# Fitting a nanobody to a PqqD family protein

An oily protein surface poses a problem of shape. Burying it is favorable, but hydrophobic side chains must fit closely without stranding nearby charges away from water. The site on this target, a PqqD family protein from Paracoccaceae, combined greasy strands, a helix rich in leucine and isoleucine, and loops dotted with acidic residues.

Every structure and binding outcome here came from a model, and none was measured.

Target sequence: MSKNKFEVPSESIVHEEFDGDLVILNLETGQYFGLNLTASLIWNALMQGASADSLASINGISSTLQSFITRLVDLGLVVETTSPGTQPDPVLKKSLEDASAAPDLEIYDDLSDLILADPIHDVDNAEGWPKMPGQS

Starting nanobody: QVQLQESGGGLVQPGGSLRLSCTASESTVIIIVMGWYRQISGKERELVARIIIYIGKTDYSDSVKGRFTITRDNTKNTVYLQMNSLKRGDTAVYYCNALILEGLILGQIWGQGTQVTVSS

A model of the two together, with the target as the first chain:
């Protein structure tokens, strides 16, 4: 159980909110991730500098927290730093206490071909890159 | 519903310049990439330039490198294509394109196109 802060490993890891839940994009791999509410709250706590140790006491996530953070690390979304972490913001802590589901995320890969493809390659130096499937 | 509005096309002499702009309406989607394609008469639509909105990474077709520059506005809903040293072969309809994420569903949208004509 880490006592340290976590951070995103590069500027290519970005997140946005959609309908209250987070979507994380890895613009290096072209993967994106839909986080459920509990996962979104944990992500927000980590981005604010909370340690895994500080979150581990929260009822409802104590048994699933470590495996979820390990999953974020394995997906390349966060890295552990050497800097000491903090307690979560009290409002965020209360939201986590009230959350009913285990943290989870879904992985989507259909962006990768569209942003990782070499933008051009032909004999005349000129012409485009692969078109998105289903383009009208 | 996201829509793309292009502007800035027109008639210009060889060696001249034009600046295209494209503004995305509706801010409820995540806009990942914006860019410009062109359709030269009788040919398929081809990439000209694109920019990954969040990180500013750009890609250009070889035919326009050094002459065209794509940039983004600080507001993030508008991209510009500065087109310098225009040649007759650049005559085409130019289409704005965006790669978007609506919720978790990936999609592409297109503008209606703007004509660029390079002629003396």
């Amino acid at each position: 159980m880490s006592k340290n802060k976590f951070e995103v490993p590069s500027e290519s890891i970005v997140h946005e909110e959609f309908d209250g839940d987070l979507v994380i994009l890895n613009l290096e791999t072209g993967q994106y991730f839909g986080l459920n509410l509990t996962a979104s709250l944990i992500w927000n706590a980590l981005m604010q500098g909370a340690s895994a140790d500080s979150l581990a006491s929260i009822n409802g996530i104590s048994s699933t927290l470590q495996s979820f953070i390990t999953r974020l690390v394995d997906l390349g979304l966060v890295v552990e730093t050497t800097s000491p972490g903090t307690q979560p913001d009290p409002v965020l802590k209360k939201s986590l206490e009230d959350a009913s589901a285990a943290p989870d995320l879904e992985i989507y890969d259909d962006l990768s071909d569209l942003i990782l493809a070499d933008p051009i390659h032909d004999v005349d130096n000129a012409e485009g890159w692969p078109k998105m499937p289903g383009q009208s | 519903q996201v829509q793309l509005q292009e502007s800035g096309g027109g008639l210009v002499q060889p060696g001249g310049s034009l600046r295209l702009s494209c503004t995305a309406s509706e801010s409820t989607v995540i806009i990942i990439v914006m860019g410009w394609y062109r359709q030269i008469s009788g040919k398929e639509r081809e990439l000209v330039a694109r920019i990954i909105i969040y990180i500013g990474k750009t890609d250009y077709s070889d035919s326009v490198k050094g002459r065209f520059t794509i940039t983004r506005d600080n507001t993030k809903n508008t991209v510009y294509l500065q087109m310098n040293s225009l040649k007759r072969g650049d005559t085409a309809v130019y289409y704005c394109n965006a790669l978007i994420l609506e919720g978790l569903i990936l999609g592409q949208i297109w503008g209606q196109g703007t004509q660029v004509t390079v002629s003396s």

Residues are numbered sequentially along each chain, not by an antibody scheme. A script chose the replacements, always applying them to the best design so far, called the template. Edited positions always belong to the binder.

## Design 1: positions 55 and 106

The first replacements were I to T at position 55, in CDR2, and L to P at position 106, in CDR3. I55 had grazed target E11, S12 and L27, while L106 lay against target D110, L111, L114 and M132.

The variant was predicted to bind more tightly than the start, and became the template. In a shifted pose, T55 met target E11 and P106 kept only D110 and L111. The contacts did not explain the gain, though proline may have stiffened CDR3.

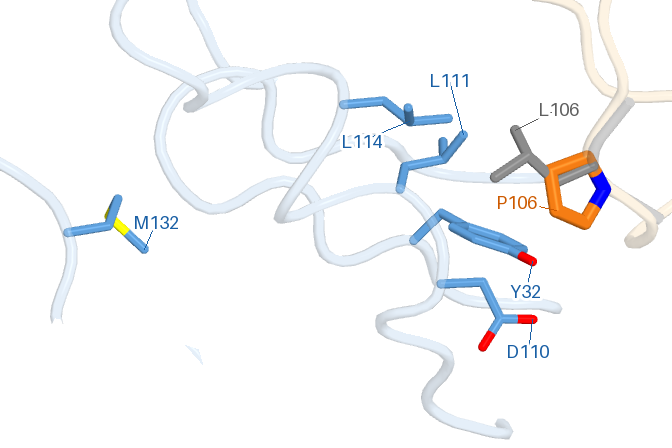
L to P at position 106 near target D110, L111 and L114, with the old side chain gray, the new one orange and target residues blue. The close-ups each come from a single predicted structure, whose polar contacts are dashed; the text follows the consensus of the predictions, so the two can differ.

## Design 2: positions 52 and 106

Next came I to P at position 52, which had brushed target L27, and P to W at position 106, beside target D110 and L111.

One would expect much weaker binding than the template's. W106 reached more of the target and hydrogen-bonded to D110, but P52 made no steady contact, and binder Y54 lost its hydrogen bond to target E16. Proline may have distorted CDR2, or tryptophan may have displaced the binder.

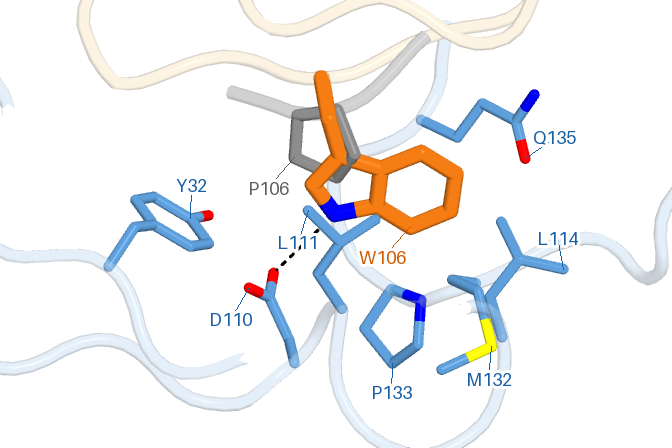
P to W at position 106 near target Y32, D110, L111 and L114, with the old binder laid onto the new pose.

## Design 3: positions 28, 52, 103 and 104

This design combined T to N at position 28, I to W at 52, G to R at 103 and L to F at 104. The first three sites had only skimmed the target. L104 lay against target V23, Y32, G34 and Y108, with a backbone hydrogen bond to Y32.

Predicted recognition was poorer than the template's. N28 met target F18, R103 formed a salt bridge with target D19, and F104 kept leucine's contacts, while W52 found no steady partner. The added bulk may have nudged the binder out of place.

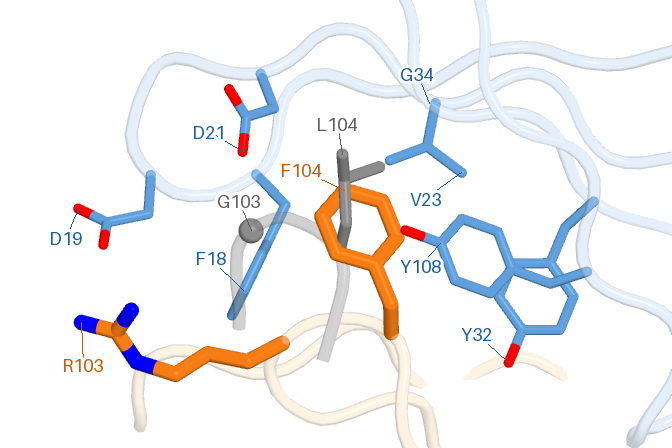
L to F at position 104 and G to R at 103, near target F18, D19, V23 and Y32.

## Design 4: positions 53, 103, 104 and 106

The replacements were I to T at position 53, G to R at 103, L to P at 104 and P to L at 106. I53 had no steady contact and G103 very little, whereas L104 and P106 rested on the target's strands and helix, respectively.

This binder was modelled to engage far less tightly than the template, and no reliable pose emerged. Proline lacks a backbone NH, so it may have disrupted the pairing of position 104 with target Y32.

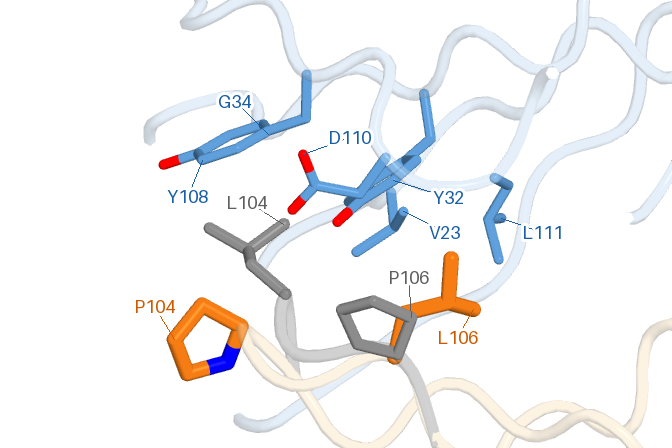
P to L at position 106 and L to P at 104, laid onto the earlier pose near target V23, Y32 and L111.

## Design 5: positions 30 and 59

Here the changes were I to G at position 30, in CDR1, and D to G at 59. I30 had covered target E16 and V23, and D59 had touched target P119.

In the model, these left the binder much worse at binding. Neither glycine held a contact, and binder I32 slipped off target L111. Removing the side chains probably cost both packing and rigidity.

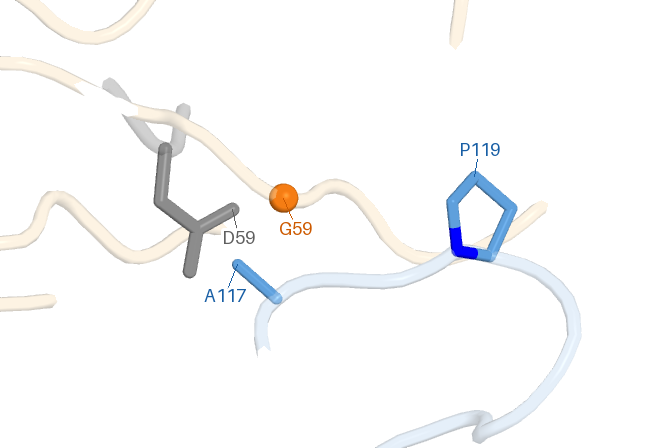
D to G at position 59, near target A117 and P119.

## Design 6: positions 59 and 104

This design paired D to F at position 59, beside target P119, with L to Y at 104, the residue nestled among target V23, Y32, G34 and Y108.

The pair fell far short of the template in predicted binding, and the model could not place it confidently. Either ring may have been hard to accommodate, and burying tyrosine's hydroxyl could have added a cost.

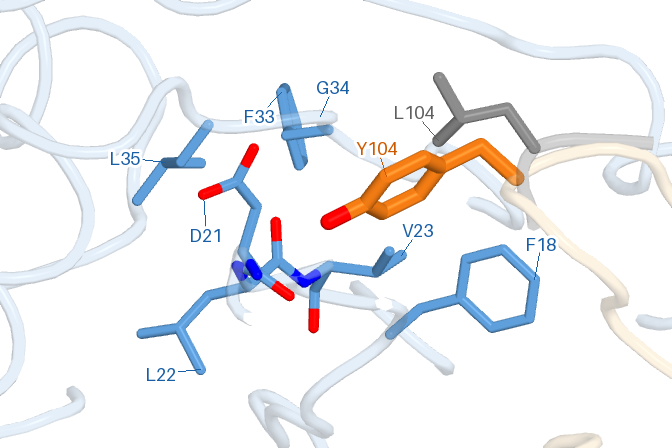
L to Y at position 104, laid onto the earlier pose near target D21, V23 and G34.

## Design 7: positions 101 and 104

CDR3 received L to P at position 101 and L to I at 104. L101 had bridged target L25, Y32 and L111, while L104 paired with target Y32 through its backbone.

The variant was predicted to bind far less tightly than the template. It adopted a different pose, with P101 on target E16, F18 and Y32, and I104 on D21 and G34, without the backbone bond. Proline and β-branched isoleucine both restrict a backbone and may have reshaped the loop.

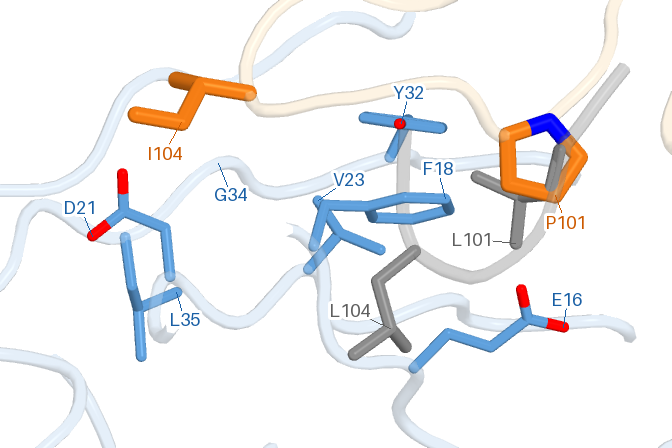
L to I at position 104 and L to P at 101 near target F18, D21, Y32 and G34, with the old binder laid onto the new pose.

## Design 8: positions 30, 101, 103 and 106

This set comprised I to T at position 30, L to H at 101, G to F at 103 and P to V at 106. I30 had touched target E16 and V23, L101 and P106 shared target L111, and G103 skimmed target F18 and V23.

One would expect binding far below the template's, and no dependable pose was found. The more polar threonine and histidine plausibly suited these greasy surfaces poorly.

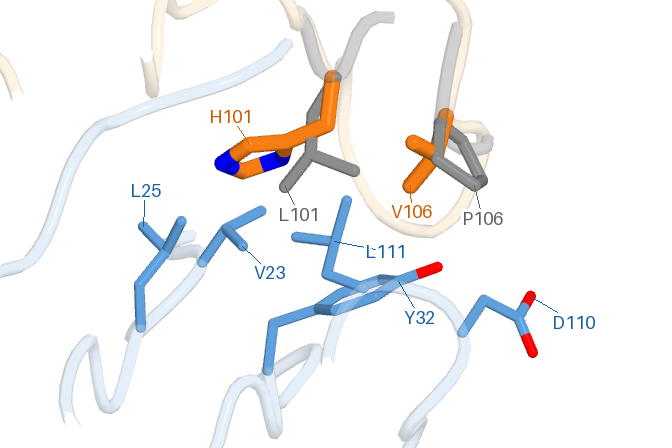
L to H at position 101 and P to V at 106, laid onto the earlier pose near target L25, Y32 and L111.

## Design 9: positions 103 and 108

The replacements were G to R at position 103, which had grazed target F18 and V23, and Q to F at 108, which had no steady contact.

Predicted recognition improved, and this became the template. R103 lay on target F18, while F108 covered target A117, P119 and V123. As the pose shifted, binder E44 gained a hydrogen bond to target H121. The ring on that nonpolar loop patch was a plausible contributor, although neither change was tested alone.

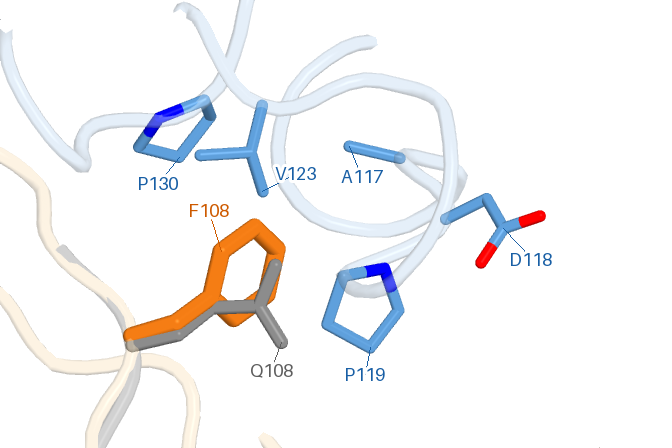
Q to F at position 108 near target A117, P119 and V123, with the old binder laid onto the new pose.

## Design 10: positions 30, 52, 103 and 108

Next were I to V at position 30, I to Y at 52, R to Y at 103 and F to N at 108. I30 now spanned target E16, F18, V23 and L25, and I52 touched target I115. R103 and F108 sat as just described.

This binder was computed to engage far less tightly than the template. Y103 added target V23, but V30 lost V23 and L25, Y52 hardly reached I115, and N108 kept only P119. Thinner hydrophobic coverage was the likely cost.

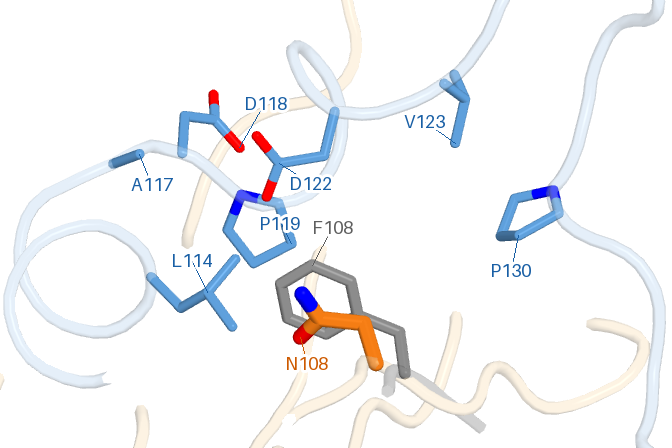
F to N at position 108, near target A117, P119 and V123.

## Design 11: positions 54 and 97

This design made Y to W at position 54, against target V14 and L27, and N to L at 97, against target P119.

The model suggested weaker binding than the template's. Both new residues kept the same partners, so the contacts left the decline unexplained.

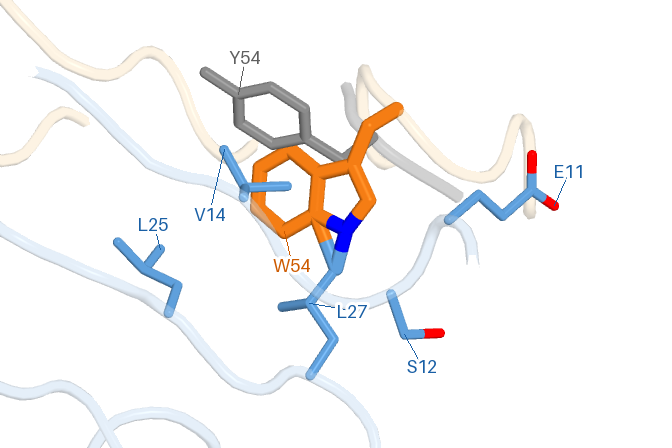
Y to W at position 54, near target V14 and L27.

## Design 12: positions 28, 32, 55 and 101

The changes were T to N at position 28, I to V at 32, T to I at 55 and L to F at 101. T28 and T55 had brushed target F18 and L27, respectively. Binder I32 touched target L25 and I115, and L101 only target Y32.

The set outperformed the template in predicted binding and replaced it. F101 spanned target L25, Y32, L111 and L114, while V32 kept only I115. N28 met target F18, and I55 met E11 and S12. The smaller valine may have made room for a ring linking the target's strands and helix.

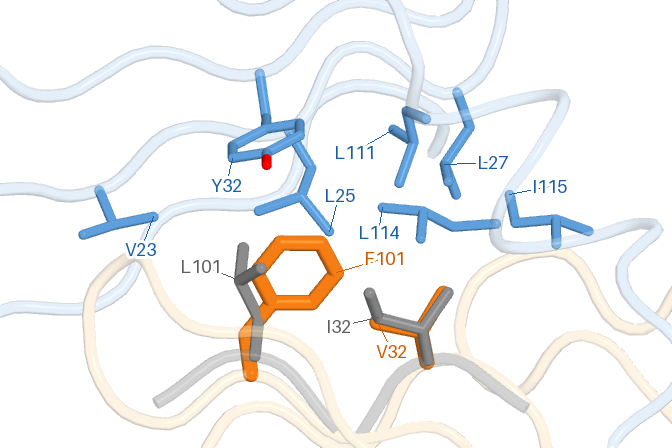
L to F at position 101 and I to V at 32, near target L25, Y32, L111, L114 and I115.

## Design 13: positions 99, 103, 104 and 108

CDR3 took L to T at position 99, R to H at 103, L to K at 104 and F to L at 108. L99 had touched target L114 and I115, and R103 now held target F18 and D19. L104 and F108 occupied their usual nonpolar patches.

The variant was predicted to bind far less tightly than the template, with no trustworthy pose. Putting polar side chains at two greasy contacts probably contributed.

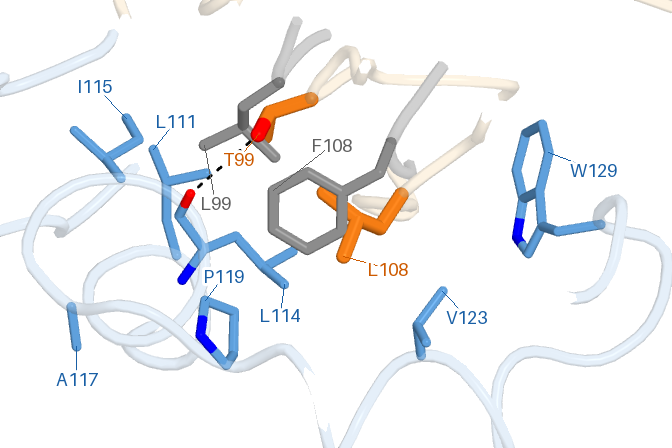
F to L at position 108 and L to T at 99, near target L114, I115, P119 and V123.

## Design 14: positions 104 and 108

This design combined L to K at position 104, on target V23, Y32, G34 and Y108, with F to Y at 108, on target A117, P119 and V123.

One would expect much weaker binding than the template's. K104 gained a salt bridge with target E106 but lost V23 and Y32. The new tyrosine hydrogen-bonded to the backbone of target L114 but lost A117 and V123. Polar bonds apparently did not repay the lost packing.

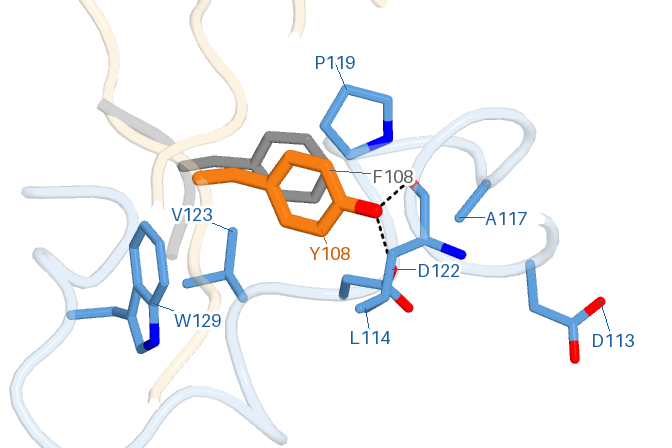
F to Y at position 108, near target L114, A117, P119 and V123.

## Design 15: positions 28 and 99

The replacements were N to I at position 28, on target F18, and L to I at 99, on target L114 and I115.

Predicted recognition was far poorer than the template's. I28 stayed on F18, while I99 traded L114 for target W129. Branching nearer the backbone may have spoiled the fit against the helix, though this small change in contacts hardly explained so large a drop.

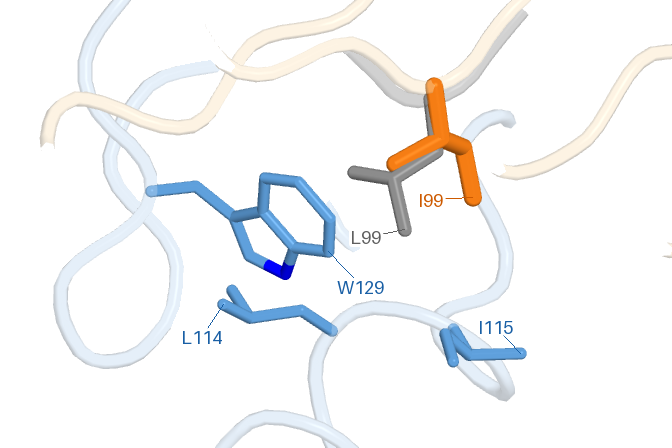
L to I at position 99, near target L114, I115 and W129.

## Design 16: positions 32, 33, 101 and 102

This design made V to I at positions 32 and 33, F to L at 101 and E to D at 102. Both valines had touched target I115, F101 spanned target L25, Y32, L111 and L114, and E102 grazed target F18.

These modelled changes left the binder much worse at binding than the template. L101 kept only target Y32, binder I32 moved to L25 and L111, I33 stayed on I115, and D102 had no steady partner. The result was consistent with the ring and small valine working together, but did not isolate them.

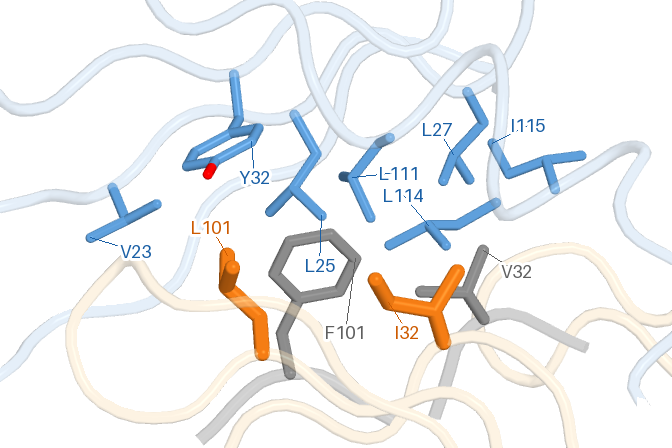
F to L at position 101 and V to I at 32, near target L25, Y32, L111 and I115.

## What the target asks of a binder

Design 12 was the best overall, with a confidently modelled interface and far better predicted binding than the start. It carried N28, V32, F101, R103, P106 and F108, with position 55 back at isoleucine.

Final nanobody: QVQLQESGGGLVQPGGSLRLSCTASESNVIIVVMGWYRQISGKERELVARIIIYIGKTDYSDSVKGRFTITRDNTKNTVYLQMNSLKRGDTAVYYCNALIFERLIPGFIWGQGTQVTVSS

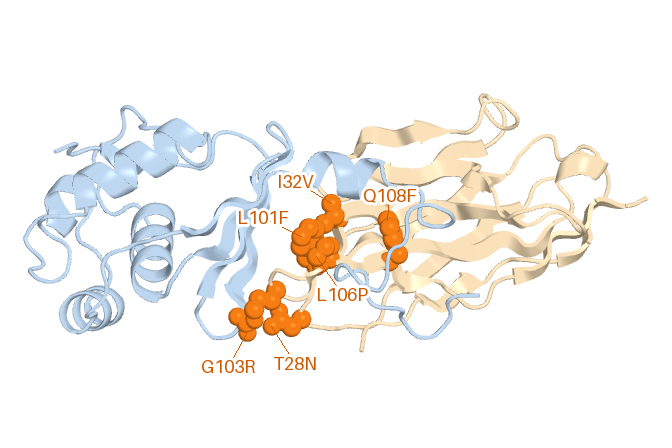
The final complex, with the target pale blue, the binder pale orange and side chains that differ from the start as orange spheres.

Replacements always came in groups, so single-position preferences remain inferences. The predictions favored well-fitted hydrophobic side chains: binder I30 and L104 on the target's strands around V23, L99 and compact P106 on its helix, F101 bridging the two beside a small V32, and F108 on the loop around target P119. Among polar residues, they favored binder R103 beside target F18 and D19.

They disfavored shrinking position 30, putting proline or large rings at 52, and placing polar groups at 99, 101 or 108. Every design that replaced binder L104 lost predicted affinity, and new salt bridges or hydrogen bonds did not appear to make up for giving away hydrophobic fit.